Interviewer: The target has a single cysteine, sitting in a loop just ahead of a proline. What protein is this, and what surrounds that spot?

Designer: It is a UPF0033 domain-containing protein from a Bacillota bacterium, possibly just one domain of it. Beside the cysteine loop lie helices that mix small hydrophobic side chains with polar and charged ones. Our binder is an 80-residue miniprotein. Every structure here is computed, as is every verdict on whether a swap helps binding, hurts it or leaves it alone; nothing is measured.

Interviewer: The target sequence is: MQHIVDARGRSCPEPVILTRQALNDKSIESLTVMVDAAVARENVARAILSATGKQAQINETAGGEWEISVKL

The starting binder is: SISDEEAYRQIKAKLSEYAQYLPYLTREEKKQLIVNYVRKYPKHPGEIKEALIKVLKKNPKLLKEMLDIYYEVVEEFRNQ

Predicted starting complex, target first:
């Protein structure tokens, strides 16, 4: 199952909390987190690496928006 | 403006949802979370404290850390 977390419009530290909340569901096969701040992009990527040991892929989707993805 | 009871209920509900993930936050992230609550509930700092105690009562190490941060933040807002 692919899971998408839309964390755009959320202030620090909510994007990280939502990311860890999603990763608690061990049934997902991939996670994509949407953010709209560079700090959130970096912090979410770090949280994914810390929680899973896997490096997320970061793709800019619009000016100032990104998707952070990992295959689990 | 909302009542003390409603502020407590709102804060407790959100903290309960987030509680199991708080240990994975950095101290700066925990502090920013507390700052966000103080800004959102400026007339209800006591209710923030009560919600932290209620939600984290079974994790005394985390509770102590979050209360230390709470008092640090409240003091910083008092000096503004």
């Amino acid at each position: 199952m692919q899971h998408i977390v839309d964390a755009r419009g959320r202030s620090c530290p909510e994007p990280v909390i939502l990311t860890r909340q999603a990763l608690n569901d061990k049934s997902i096969e991939s996670l994509t987190v949407m953010v709209d701040a560079a700090v959130a992009r970096e912090n979410v990527a770090r949280a994914i690496l810390s929680a899973t040991g896997k490096q997320a892929q970061i793709n800019e989707t619009a000016g100032g928006e990104w998707e952070i993805s990992v295959k689990l | 403006s909302i009542s003390d009871e409603e502020a407590y209920r709102q804060i407790k509900a959100k903290l309960s949802e987030y509680a199991q993930y708080l240990p994975y936050l950095t101290r700066e992230e925990k502090k920013q979370l507390i700052v966000n609550y103080v800004r959102k509930y400026p007339k209800h700092p006591g209710e923030i404290k009560e919600a932290l105690i209620k939600v984290l009562k079974k994790n005394p190490k985390l509770l102590k850390e979050m209360l230390d941060i709470y008092y640090e933040v409240v003091e910083e807002f008092r000096n503004q």

How do they meet?

Designer: On the binder's first helix, Tyr18, Tyr21 and Tyr24 lie along the target stretch from Glu14 to Asn24, and Gln20 hydrogen-bonds to that asparagine. Leu25, in the binder's connecting loop, touches target Ile17. From the second helix, Glu29, Gln32, Leu33 and Asn36 meet the target's Cys12 and Pro13. Each variant is compared with the incumbent, the best design so far.

Interviewer: What does Tyr18→His do to the binder?

Designer: It ranks worse. Tyr18 rests against target Glu14 and Ile17 and hydrogen-bonds to the glutamate. With histidine, no reliable binding arrangement emerges. The shorter, more polar ring may be unable to do both jobs, so tyrosine stays.

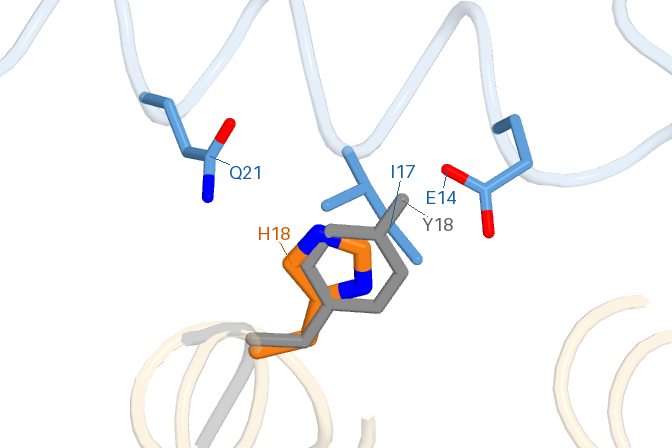
Tyr18→His beside target Glu14, Ile17 and Gln21, with the old side chain gray, the new one orange and target residues blue. Throughout, dashed lines are the polar contacts of just the one model drawn; only those that persist from model to model count as bonds in the text.

Interviewer: And Glu29→Tyr, in the second helix?

Designer: The calculation strongly favors it. The glutamate touches only target Pro13, whereas tyrosine reaches Cys12, Pro13, Val16, Val39, Ala40 and Asn43. That patch is mostly nonpolar, and plausibly suits a broad aromatic ring better than a carboxylate.

The binder also repositions. Its Thr26 gains side-chain and backbone hydrogen bonds with target Asn43, and its Tyr18 now touches Pro13. In exchange, binder Gln20, Tyr21 and Leu25 lose their contacts with target Asn24, Gln21 and Ile17, respectively. The gain may owe something to this whole rearrangement. This variant becomes the incumbent.

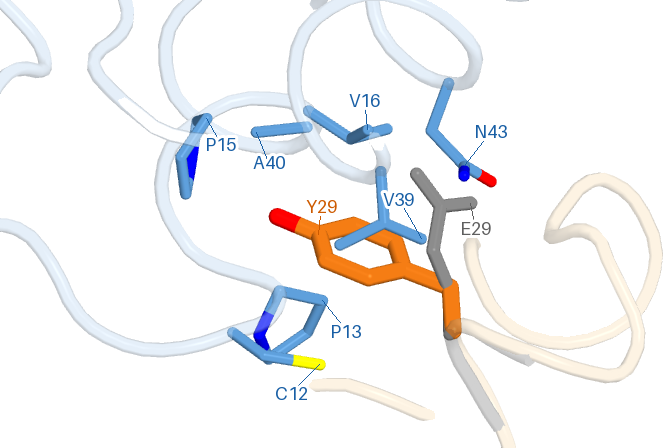
Glu29→Tyr, with the old binder overlaid on the new pose, among target Cys12, Pro13, Pro15, Val16, Val39, Ala40 and Asn43.

Interviewer: How does Tyr18→His fare with Tyr29 in place?

Designer: It ranks far worse than the new incumbent. Here Tyr18 lies against target Pro13 and Ile17, and histidine again leaves the binder's placement uncertain. Losing in both settings suggests that the larger, more hydrophobic ring is useful on this helix.

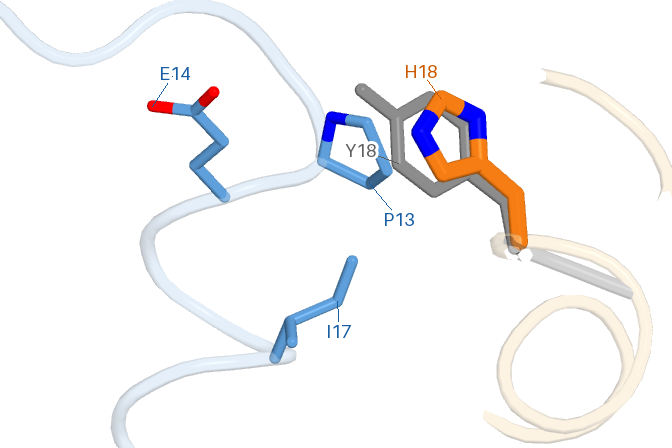
Tyr18→His near target Pro13, Glu14 and Ile17.

Interviewer: What about Pro23→Val, in the first helix?

Designer: By the model, that variant is much less likely to bind. Pro23 makes no consistent contact with the target, yet valine leaves the complex poorly defined, so contacts don't explain the result. Proline restricts the backbone and might help shape the approach to the binder's loop, but that is conjecture.

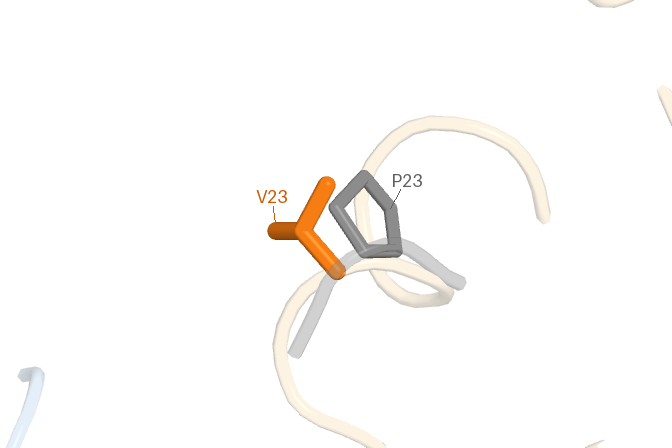
Pro23→Val, with no target residue near enough to be drawn.

Interviewer: In the loop itself, what happens with Thr26→Ile?

Designer: It is heavily disfavored by the calculation. Thr26 nestles against target Glu42, Asn43 and Arg46 while making its hydrogen bonds to Asn43. Isoleucine keeps the branching but adds bulk and lacks the hydroxyl, probably a poor trade among such polar neighbors. The model cannot place this variant with confidence.

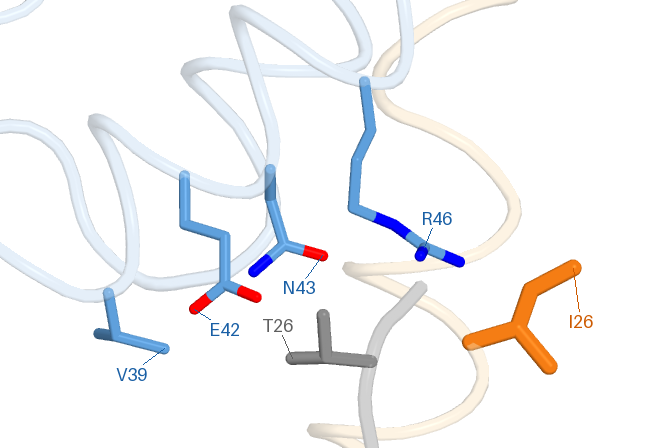
Thr26→Ile, superimposed on the incumbent's pose, near target Val39, Glu42, Asn43 and Arg46.

Interviewer: And Thr26→Phe?

Designer: That also ranks far worse, and yields no dependable complex. Phenylalanine cannot replace the hydroxyl's bond to target Asn43, and its ring may crowd a place where the binder's backbone comes close to the target.

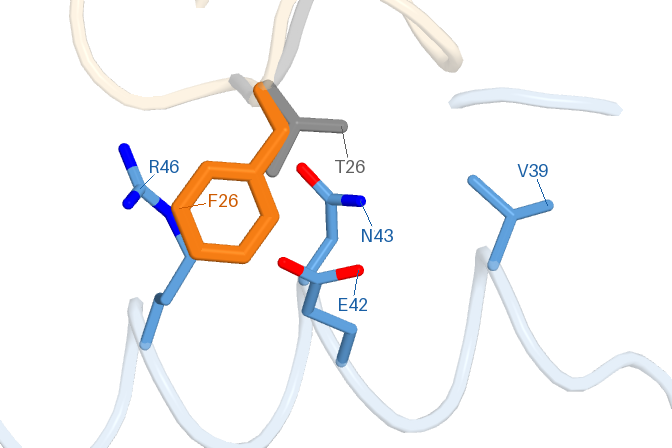
Thr26→Phe, overlaid on the incumbent's pose, beside target Val39, Glu42, Asn43 and Arg46.

Interviewer: What does the model make of Glu28→Trp?

Designer: It finds binding much less likely. Glu28, on the second helix, touches target Val39 and sits near target Glu42, negative beside negative. Removing that repulsion sounds attractive, but with tryptophan no convincing arrangement appears. Perhaps the large ring does not fit, or the glutamate helps the binder's own helix. One swap cannot separate those possibilities.

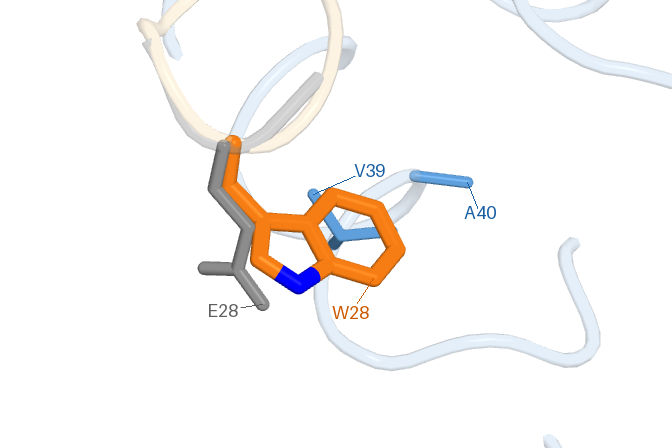
Glu28→Trp, placed on the incumbent's pose, next to target Val39 and Ala40.

Interviewer: How does Tyr29→Leu compare?

Designer: It ranks far below the incumbent. Of the broad patch that tyrosine covers, leucine retains only target Pro13. The binder shifts and recovers some of its starting contacts, including Tyr21 with target Gln21 and Leu25 with target Ile17. Meanwhile Thr26 loses its hydrogen bonds to target Asn43, and Tyr18 leaves Pro13. Being hydrophobic is apparently not enough: tyrosine's reach seems to support the newer pose.

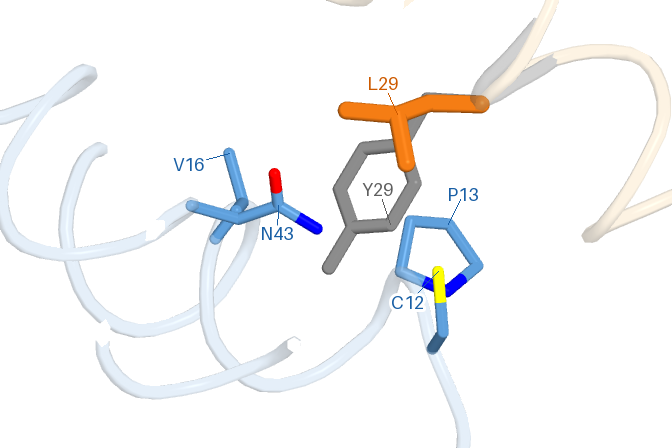
Tyr29→Leu, with the old binder overlaid on the new pose, near target Cys12, Pro13, Val16 and Asn43.

Interviewer: And Tyr29→Trp?

Designer: The calculation strongly disfavors it. Tryptophan is aromatic too, but the snug seat between the target's cysteine loop and helices gives way to an uncertain placement. Its wider double ring may be the wrong shape for that space.

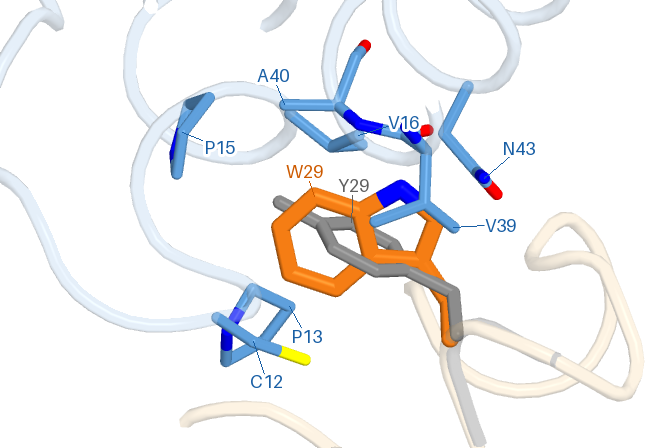
Tyr29→Trp, superimposed on the incumbent's pose, among target Cys12, Pro13, Pro15, Val16, Val39, Ala40 and Asn43.

Interviewer: Back on the first helix, what about Tyr21→Gln?

Designer: That variant is far less likely to bind, by the model. Tyr21 leans on target Ile17 and Arg20, and a flat ring suits both the isoleucine and the arginine's long side chain. Flexible, polar glutamine presumably covers them less well, and no trustworthy pose results.

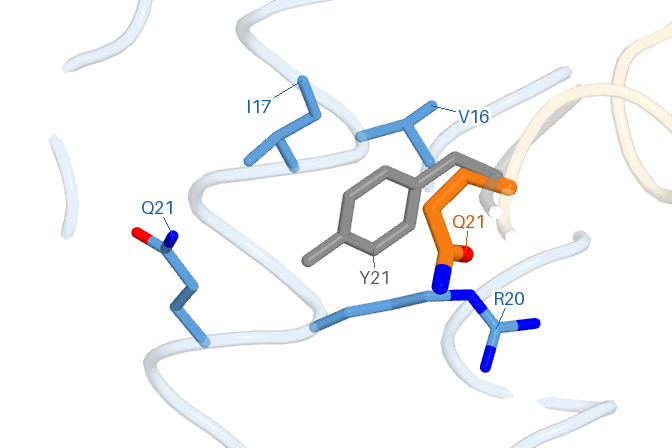
Tyr21→Gln, overlaid on the incumbent's pose, beside target Val16, Ile17, Arg20 and Gln21.

Interviewer: What comes of Thr26→Ser?

Designer: It ranks about level with the incumbent, which stays. Serine lacks threonine's methyl group and gives up the packing against target Glu42, Asn43 and Arg46, but keeps both the side-chain and backbone hydrogen bonds to Asn43. Those bonds therefore seem to matter more than the packing.

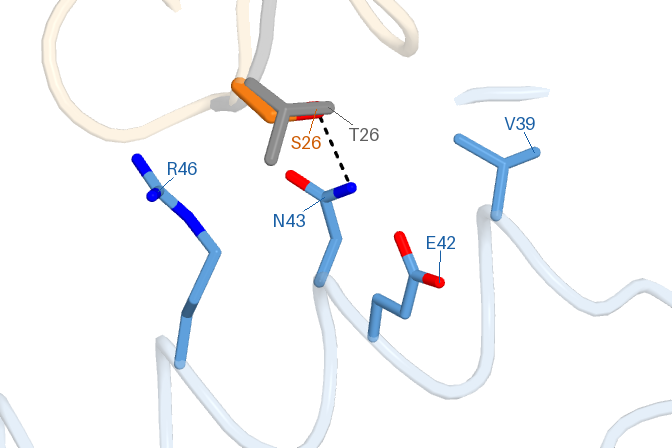
Thr26→Ser near target Val39, Glu42, Asn43 and Arg46.

Interviewer: And Tyr29→Ile?

Designer: It ranks much worse, with no settled position on the target. Isoleucine is short and branches near the backbone, so it probably cannot span the distance from target Cys12 to Val39 and Asn43 as tyrosine does.

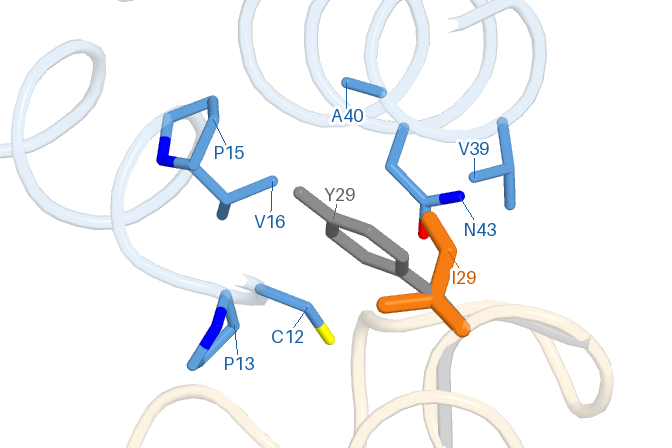
Tyr29→Ile, placed on the incumbent's pose, among target Cys12, Pro13, Pro15, Val16, Val39, Ala40 and Asn43.

Interviewer: How does Thr26→Val come out?

Designer: Sharply disfavored by the calculation. Valine has nearly threonine's shape, with a methyl in place of the hydroxyl, yet the well-defined complex disappears. Set beside serine, this points to the hydroxyl and its bond to target Asn43 as the important feature.

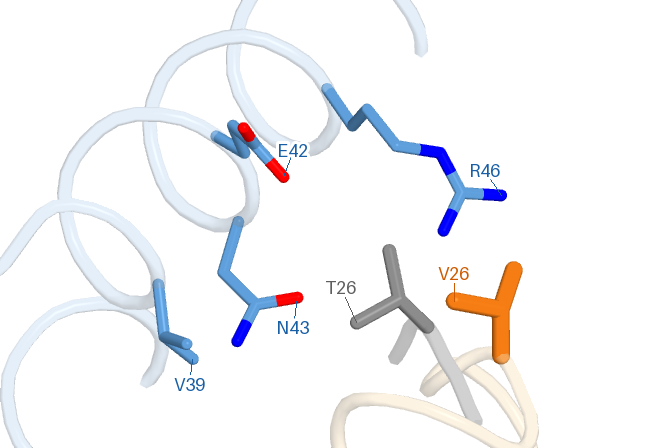
Thr26→Val beside target Val39, Glu42, Asn43 and Arg46.

Interviewer: What about its neighbor, with Leu25→Ala?

Designer: The model rates binding as much less likely. In the incumbent, Leu25 reaches from the binder's loop to target Pro13 and Val16. Alanine leaves the docking in doubt, plausibly because a lone methyl cannot fill that hydrophobic space.

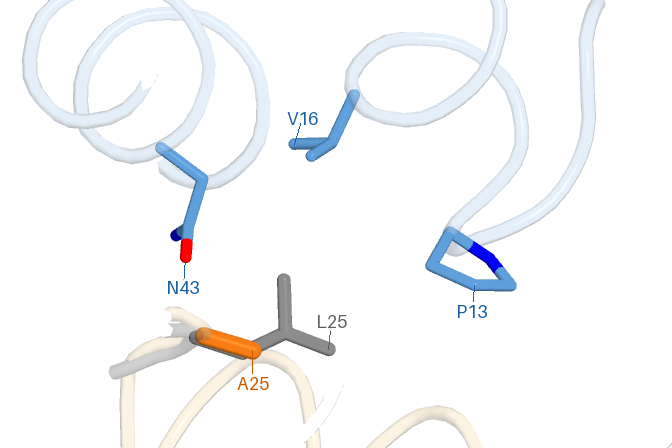
Leu25→Ala, superimposed on the incumbent's pose, near target Pro13, Val16 and Asn43.

Interviewer: And Tyr24→Asp, at the end of the first helix?

Designer: That ranks far better. Tyrosine lies against target Arg20, while aspartate forms a salt bridge with it. The backbone hydrogen bond to target Arg46 is preserved. With arginines nearby, a negative charge appears more useful here than an aromatic ring. The new incumbent carries Asp24 along with Tyr29.

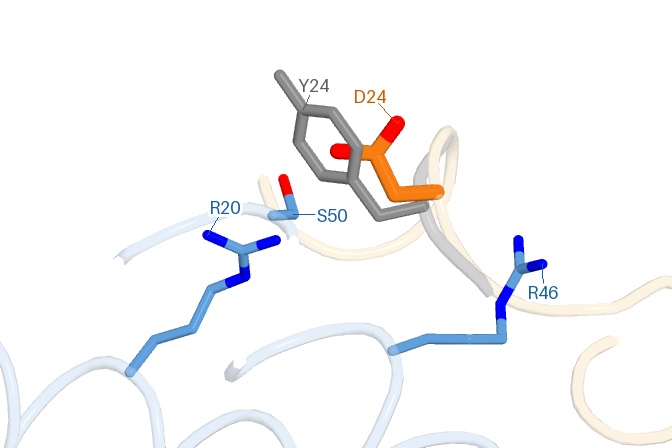
Tyr24→Asp beside target Arg20, Arg46 and Ser50.

Interviewer: On that design, what does Thr26→Gln do?

Designer: It is strongly disfavored by the calculation, and threonine's hold on target Asn43 is replaced by no reliable arrangement. Glutamine can form hydrogen bonds, but its amide sits farther from the backbone. The position seems to need a hydroxyl at short reach, beyond mere polarity.

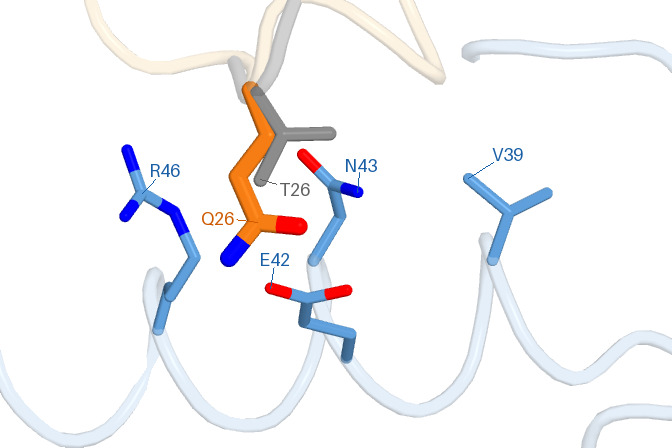
Thr26→Gln, overlaid on the incumbent's pose, near target Val39, Glu42, Asn43 and Arg46.

Interviewer: Which design is best overall?

Designer: The one with Tyr24→Asp + Glu29→Tyr. It ranks far better than the start, and its interface is predicted with confidence. Its sequence is: SISDEEAYRQIKAKLSEYAQYLPDLTREYKKQLIVNYVRKYPKHPGEIKEALIKVLKKNPKLLKEMLDIYYEVVEEFRNQ

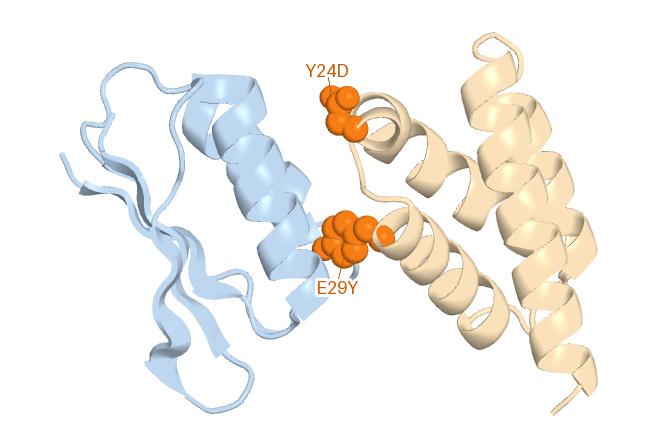
The final complex, with the target pale blue, the binder pale orange and the side chains that differ from the start as orange spheres.

Interviewer: So what does this target want from a binder?

Designer: The predictions favor tyrosine at binder position 29, covering the patch from target Cys12 and Pro13 across to Val39 and Asn43. They favor threonine or serine at 26 to hydrogen-bond with Asn43, and aspartate at 24 to pair with Arg20. Around these, they support keeping Tyr18 against target Pro13, Glu14 and Ile17, Tyr21 against Ile17 and Arg20, and Leu25 against Val16. Binder Gln32 and Leu33 also touch Cys12, though neither is tested.

The model disfavors glutamate, leucine, isoleucine or tryptophan at 29, hydrophobic or long side chains at 26, and the smaller replacements tried at 18, 21 and 25. It also argues against trading Pro23 for valine or Glu28 for tryptophan, even though the proline makes no steady contact and the glutamate sits near a like charge.